Side-chain swaps in a minibinder for a Paenibacillus tail assembly chaperone

The target is a tail assembly chaperone from Paenibacillus.

Target sequence: MAKSNKLTMAKLNAVDSKNNQRKTIYVTSENYEVNVHTYFRESLMEDAVTEYIALVEELRTQTELDDVLIRGTLSLFNVLVMKKFTDLPFPKQMDLGSLISISRKFMDNGITNEVINSFPKEELDKLEQRFKAAQQQAAKVIAEMAVASVAQAQEISDAG

Starting binder sequence: MLVDMYESFFETIIKELREVAKELMASDDDPDTEEIEKKLQELQDMFKDAFKDMKEEWEQIFGR

The predicted pose of the binder on its target:
Amino acid sequence: MAKSNKLTMAKLNAVDSKNNQRKTIYVTSENYEVNVHTYFRESLMEDAVTEYIALVEELRTQTELDDVLIRGTLSLFNVLVMKKFTDLPFPKQMDLGSLISISRKFMDNGITNEVINSFPKEELDKLEQRFKAAQQQAAKVIAEMAVASVAQAQEISDAG
Amino acid sequence: MLVDMYESFFETIIKELREVAKELMASDDDPDTEEIEKKLQELQDMFKDAFKDMKEEWEQIFGR
């Protein structure tokens, strides 16, 4: 009995609390505080990939790809990293358009640069590996939508 | 790293555009090949410009 080393809830919580590794950075000339993760939990990385796929699938509801959607879609990885691994302010309901809008605000004010550079390289590398398969799916969705507009244009030309 | 990931993504998009365009031309008994190629080139140019701008932004962030 006394020599058993069984995993209890208390011991699990103690082990798990070691994953709450964060640091504070300061952004803009006003030195606003941002807390950033320095260890990326596997479950949060899985959530980021799942949200990425859902946002890419949201593209299928659009009839055309414009410059804003293309640029926003290409940068989705960066904005989701910031959403999952910082306490930066994000609206609670995040559609693709809202994410693109706030991503541009963070970029224009130098916040993206400071935040992304603050993450440990090893943690970013782990997340990049998880996104590779999702980006292959994203490329296919994007290509299918882009060519659909070509097919639609040819159908109109034929009828006309 | 991050730049390399985005370059791979862009290259995959261009590859997939070509594959879907080939399928479109093969499924049409009388495809307007010239119009399809023109539209495809326009789309590729939009992605190329977007990626170029994004890469320049990232080089400013990391290249300093």

All structures and binding outcomes here are computational predictions, and none has been measured.

The first variant changes binder methionine 5 to glutamine. Met5, in the first helix, packs against the target's Phe77, Glu128 and Gln135. It would seem that this swap lowers predicted affinity for the target. The variant cannot be placed reliably on the target. Glutamine is similar in length but polar, and probably makes a poorer neighbor for the Phe77 ring. The starting design remains the parent sequence, on which each variant is built until one improves on it.

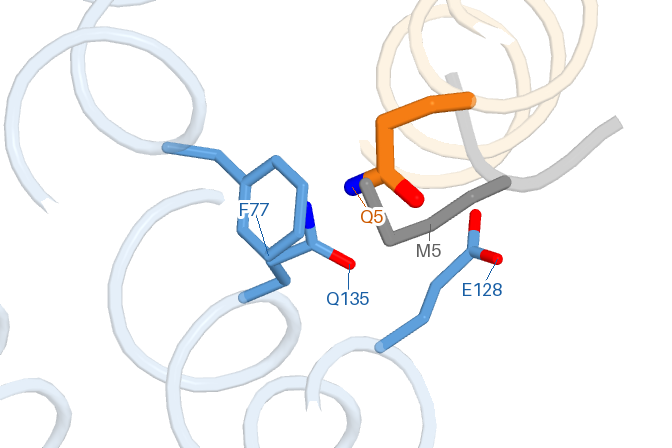
Methionine 5 to glutamine beside target Phe77, Glu128 and Gln135, with the old side chain gray, the new one orange and target residues blue. Dashes in these pictures mark polar contacts in a single prediction; the discussion ignores those that don't recur across predictions.

The next variant changes phenylalanine 47 to glutamine and isoleucine 61 to lysine, both in the second helix. Phe47 contacts target Leu65, Ile70 and Ile142, while Ile61 meets target Met107 and Asn113. If these swaps are introduced, binding is predicted to weaken greatly. No dependable bound structure emerges. Both replace hydrophobic packing with side chains that prefer water, so either could be responsible.

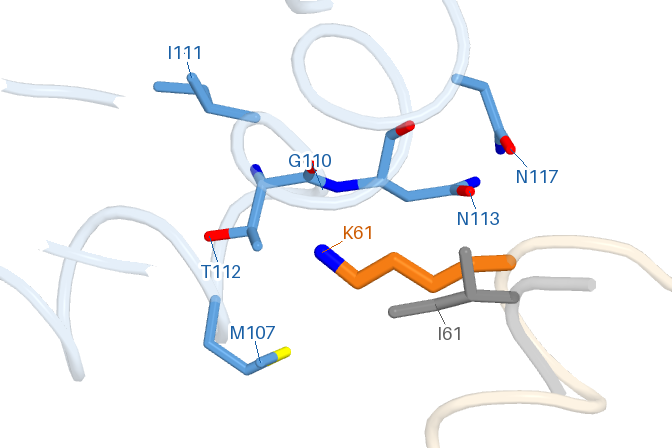
Isoleucine 61 to lysine, with the variant overlaid on the earlier design's pose, near target Met107, Asn113 and Asn117.

Another pair of swaps takes leucine 17 to phenylalanine and isoleucine 36 to leucine. Leu17 rests on target Ala143, and Ile36 on target Gln154. With this pair, the binder is expected to bind about as tightly as the parent sequence. Phe17 lies against target Ala146 and Val147, and Leu36 against Val150. Smaller contacts appear elsewhere, but binder Phe47 leaves target Ile142, so gains and losses may cancel. Neither swap is kept.

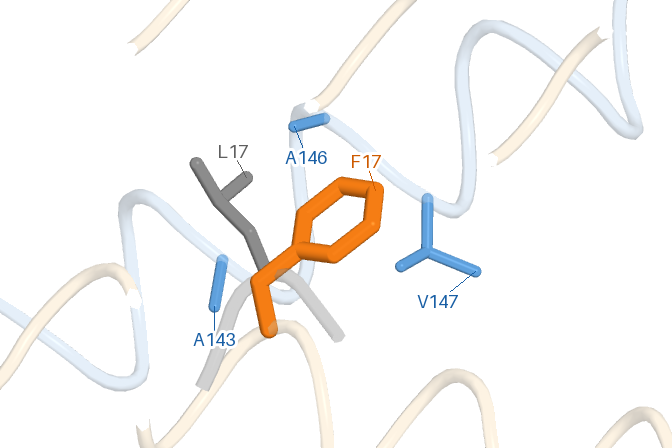
Leucine 17 to phenylalanine beside target Ala143, Ala146 and Val147.

Methionine 5 to alanine is combined with phenylalanine 62 to leucine. Met5 lies against target Phe77, Glu128 and Gln135, and Phe62 against target Ile116. Predicted binding by this variant trails that of the parent sequence. Its position on the target is uncertain. Both side chains shrink, which may leave gaps, although their effects cannot be separated.

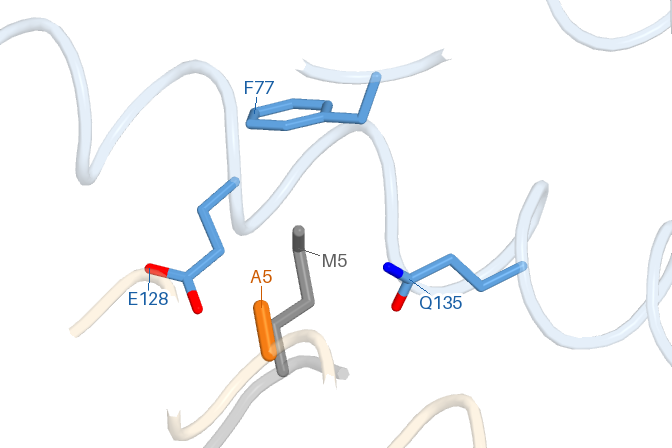
Methionine 5 to alanine beside target Phe77, Glu128 and Gln135.

Next come leucine 24 to alanine and methionine 46 to lysine. Leu24, in the first helix, touches target Val147 and Ala151; Met46, in the second, touches target Ile70. Against the target, these swaps make for an essentially unchanged binder in the prediction. Ala24 only grazes target Val147, and Lys46 just reaches Asp67. The original packing at these positions probably contributes little. The parent sequence stands.

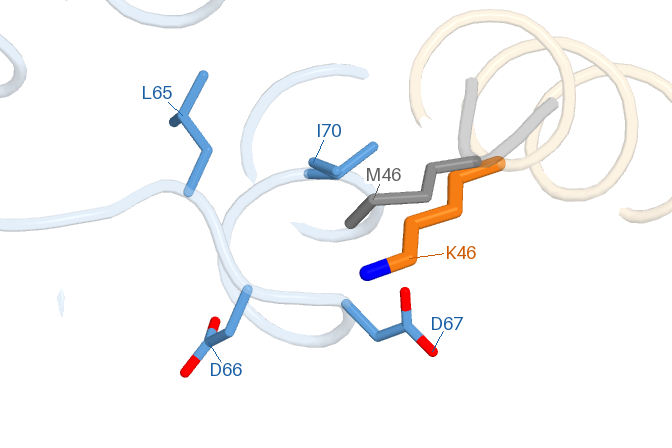
Methionine 46 to lysine beside target Leu65, Asp66, Asp67 and Ile70.

A single swap changes phenylalanine 9 to leucine. The Phe9 ring sits among target Leu74, Gln135, Ala138 and Ala139. It would seem that leucine leaves predicted affinity lower. The model settles on no clear binding arrangement. Small alanines on a helix leave room for a large partner, and leucine may be too small to fill it.

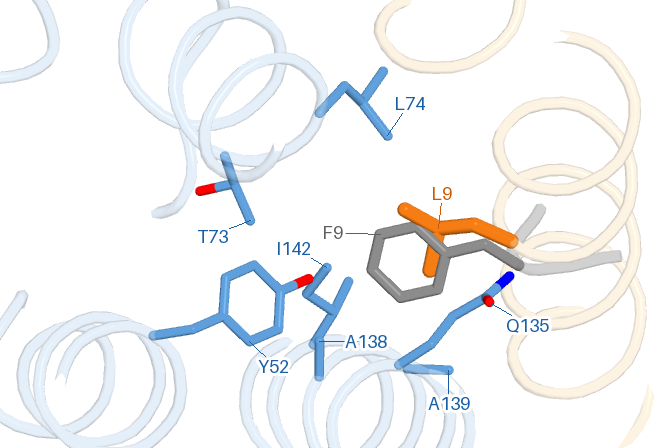
Phenylalanine 9 to leucine among target Leu74, Gln135, Ala138, Ala139 and Ile142.

The following variant joins glutamate 16 to methionine with leucine 17 to phenylalanine. Glu16 packs against target Ala139 and Lys140, and Leu17 against Ala143. If both are introduced, binding is expected to stay about the same. Met16 retains only target Ala139, while Phe17 spreads over Ile142, Ala143 and Ala146. This stretch appears to accept extra hydrophobic bulk without rewarding it, and the swaps are dropped.

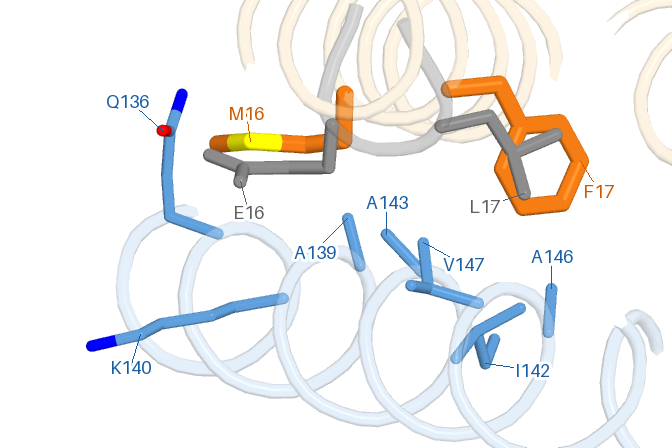
Glutamate 16 to methionine and leucine 17 to phenylalanine beside target Ala139, Lys140, Ile142, Ala143 and Ala146.

Glutamate 16 to lysine is then paired with tryptophan 58 to arginine. Glu16 neighbors target Ala139 and Lys140, and Trp58, in the second helix, lies on target Asn78. With these swaps, the binder is expected to bind less tightly. No trustworthy model of the complex results. Lys16 could repel target Lys140, and arginine gives up the broad tryptophan ring; either might account for the loss.

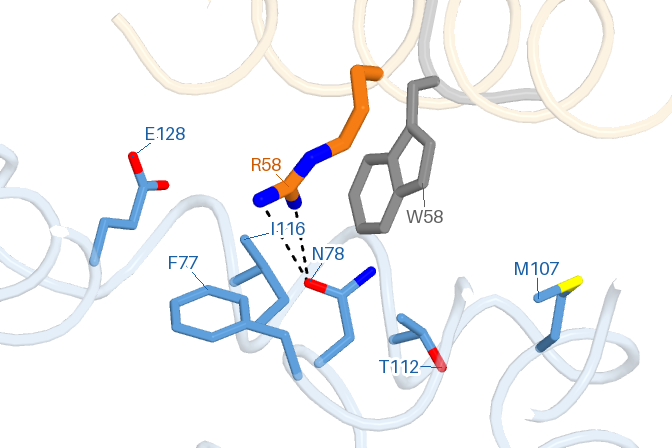
Tryptophan 58 to arginine near target Phe77, Asn78, Met107 and Ile116.

Leucine 2 to phenylalanine now accompanies phenylalanine 9 to leucine. Leu2 touches target Phe77, and Phe9 touches target Leu74, Gln135, Ala138 and Ala139. Computed binding by this variant falls short of that of the parent sequence. Phe2 reaches beyond target Phe77 to Ile116 and Leu124, but Leu9 loses both alanines. Since Leu9 is unfavorable alone, it is the likelier cause, and the wider reach of Phe2 does not rescue it.

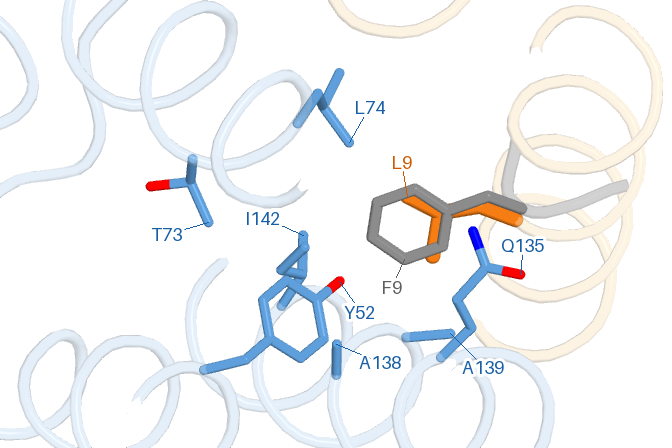
Phenylalanine 9 to leucine near target Leu74, Gln135, Ala138 and Ala139.

The next swap is alanine 50 to isoleucine, in the second helix, where Ala50 touches target Arg71. Against the target, this makes for a far better predicted binder. Ile50 packs against both Ile70 and Arg71 of the target. Binder Phe47 gains target Ala146 and binder Phe51 gains target Leu74, while binder Asp53 stops packing against Arg71. The larger branched side chain probably fills space that alanine leaves empty and helps seat the helix. This variant becomes the parent sequence.

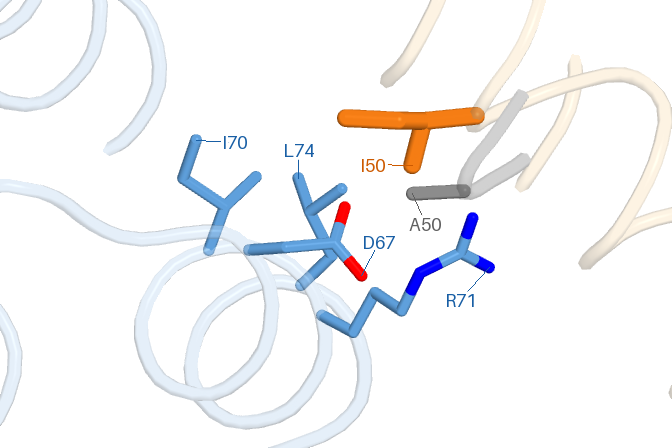
Alanine 50 to isoleucine beside target Asp67, Ile70, Arg71 and Leu74.

In this background, a variant changes phenylalanine 9 to leucine, replacing the ring that contacts target Leu74, Gln135, Ala138 and Ala139. It would seem that the swap leaves predicted affinity much lower. Leu9 keeps the other neighbors but loses target Ala138. As in the earlier Leu9 variants, hydrophobicity alone appears insufficient without the size and flat shape of the ring.

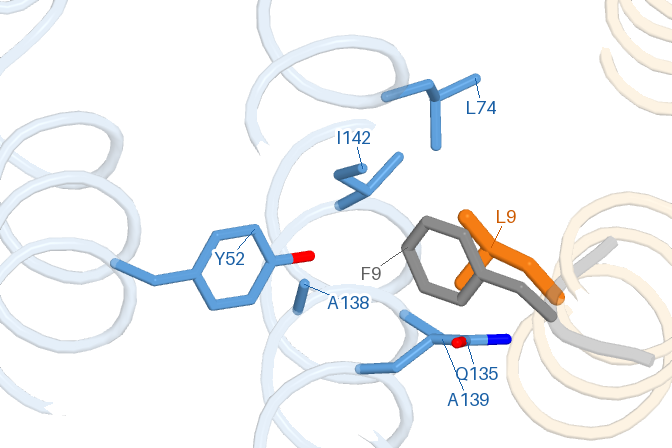
Phenylalanine 9 to leucine beside target Tyr52, Leu74, Gln135, Ala138 and Ala139.

One helical turn along, isoleucine 13 is changed to leucine. Ile13 packs against target Ala139 and Ile142. If leucine is introduced, binding is predicted to weaken sharply. Leu13 keeps those neighbors and adds target Ala143, while binder Val20 loses target Glu144. These contacts do not explain so large a loss. The two side chains are isomers, so the position of the branch may matter to the fit.

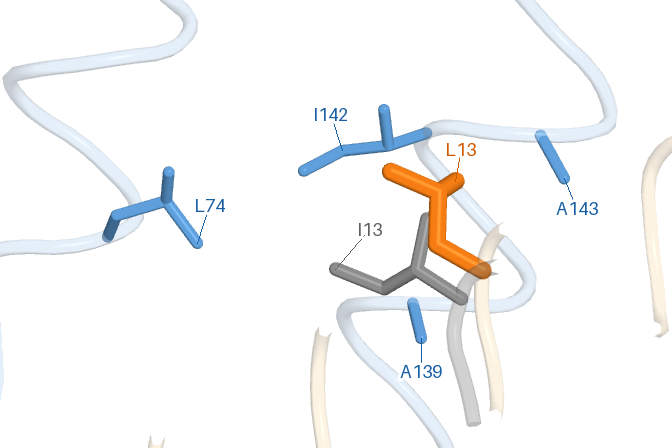
Isoleucine 13 to leucine beside target Leu74, Ala139, Ile142 and Ala143.

Glutamate 16 to threonine comes with glutamate 35 to glutamine. Glu16 lies against target Ala139 and Lys140, whereas Glu35 merely brushes target Gln154. With both swaps, the binder is expected to bind far less tightly. Thr16 touches target Lys140 and Ala143, and Gln35 finds no lasting partner. Contacts shift along the first helix, and binder Leu2 loses a backbone hydrogen bond to target Glu128. Threonine suits helices poorly and may disturb this one, although neither swap is tested alone.

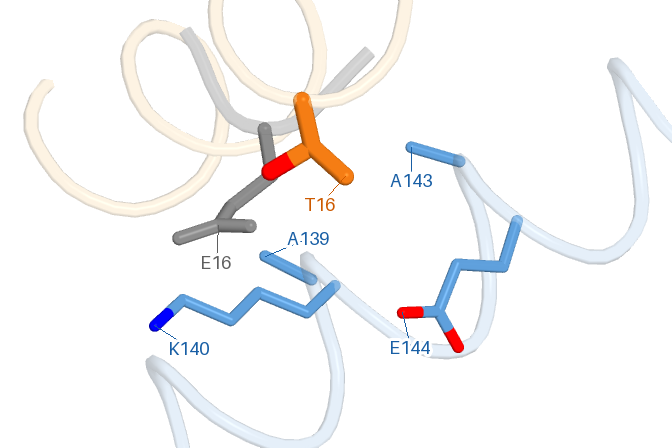
Glutamate 16 to threonine beside target Ala139, Lys140, Ala143 and Glu144.

Another variant changes tyrosine 6 to methionine. Tyr6 packs against target Asn78 and hydrogen-bonds to both its side chain and its backbone. Modelled binding by this variant lags behind that of the parent sequence. Met6 makes no persistent contact; binder Leu2 also leaves target Glu128, and binder Phe51 leaves target Leu74. Lacking both ring and hydroxyl, methionine probably cannot anchor this end of the helix.

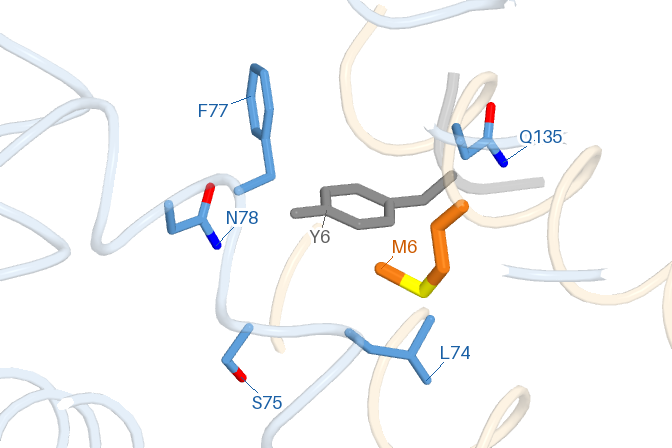
Tyrosine 6 to methionine near target Leu74, Phe77 and Asn78.

Leucine 17 to methionine is next combined with methionine 46 to arginine. Leu17 rests on target Ala143, and Met46 now only skims target Ile70. Against the target, the pair makes for a better predicted binder. Met17 covers target Ala143 and Val147. Arg46 forms a salt bridge with target Asp67 and a hydrogen bond to the backbone of Leu65. Arginine's broad charged tip may engage this acidic edge better than lysine does in the earlier variant, but Met17 may contribute too. Both swaps enter the parent sequence.

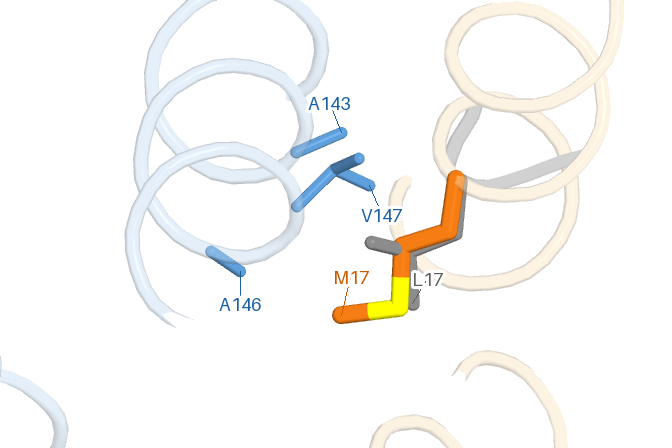
Leucine 17 to methionine beside target Ala143, Ala146 and Val147.

A further variant changes threonine 12 to asparagine. Thr12, in the first helix, contacts target Ala139. It would seem that this leaves predicted affinity about where it was. Asn12 makes only glancing contact with target Gln136 and Ala139, which suggests a tolerant position at the rim. Thr12 is retained.

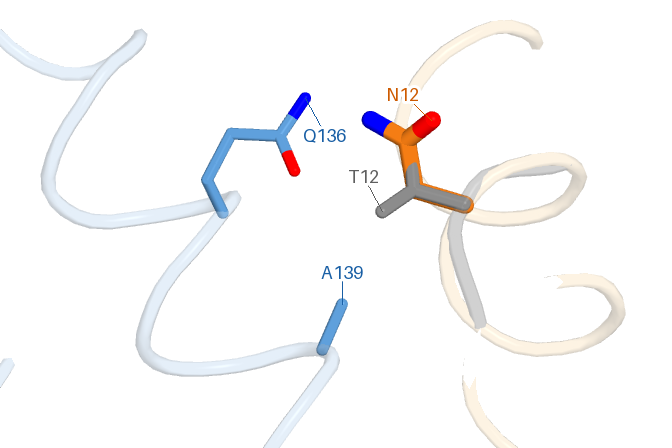
Threonine 12 to asparagine beside target Gln136 and Ala139.

Methionine 1 to glutamate is paired with tyrosine 6 to isoleucine. Met1, at the binder's amino terminus, makes a backbone hydrogen bond with target Glu128, and Tyr6 packs against and hydrogen-bonds to target Asn78. If these swaps are introduced, binding is expected to weaken. Glu1 forms a salt bridge with target Lys121, and Ile6 packs on Leu74, but the Tyr6 hydrogen bonds vanish, as does that between binder Leu2 and target Glu128. The resemblance to the Met6 variant points to the missing tyrosine, without clearing Glu1. Neither swap is kept.

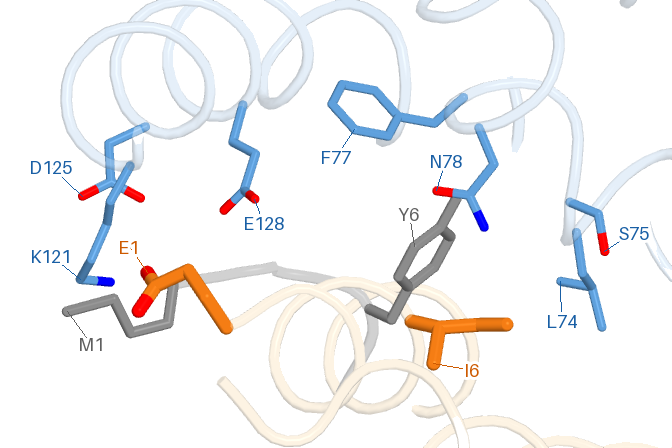
Tyrosine 6 to isoleucine and methionine 1 to glutamate near target Leu74, Asn78, Lys121 and Glu128.

The best design overall carries alanine 50 to isoleucine, leucine 17 to methionine and methionine 46 to arginine. It is predicted to bind far better than the starting design, and its interface is modelled with confidence.

Final binder sequence: MLVDMYESFFETIIKEMREVAKELMASDDDPDTEEIEKKLQELQDRFKDIFKDMKEEWEQIFGR

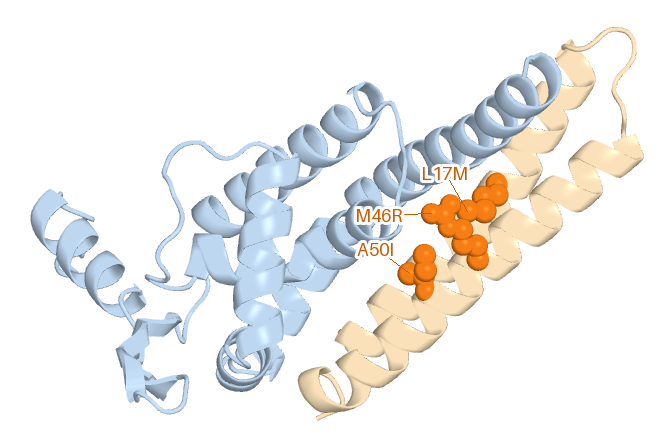
The final complex, with the target pale blue, the binder pale orange and side chains that differ from the start as orange spheres.

For this target, the predictions favor closely fitted hydrophobic side chains with polar bonds at the margins. The binder's first helix does best with methionine at 5 against target Phe77, tyrosine at 6 bonded to target Asn78, phenylalanine at 9 between target Leu74 and Ala138, and isoleucine at 13 against target Ala139 and Ile142. In the second helix, isoleucine at 50, against target Ile70 and Arg71, gives the largest predicted gain. Arginine at 46, facing target Asp67, and methionine at 17 are favored as a pair. Binder Phe47, Trp58, Ile61 and Phe62 seem worth keeping, though each is tested only alongside another swap, while positions 12, 24 and 36 appear more forgiving. The predictions argue against putting polar side chains into the hydrophobic contacts, removing the rings at 6 and 9, or treating leucine as interchangeable with isoleucine at 13.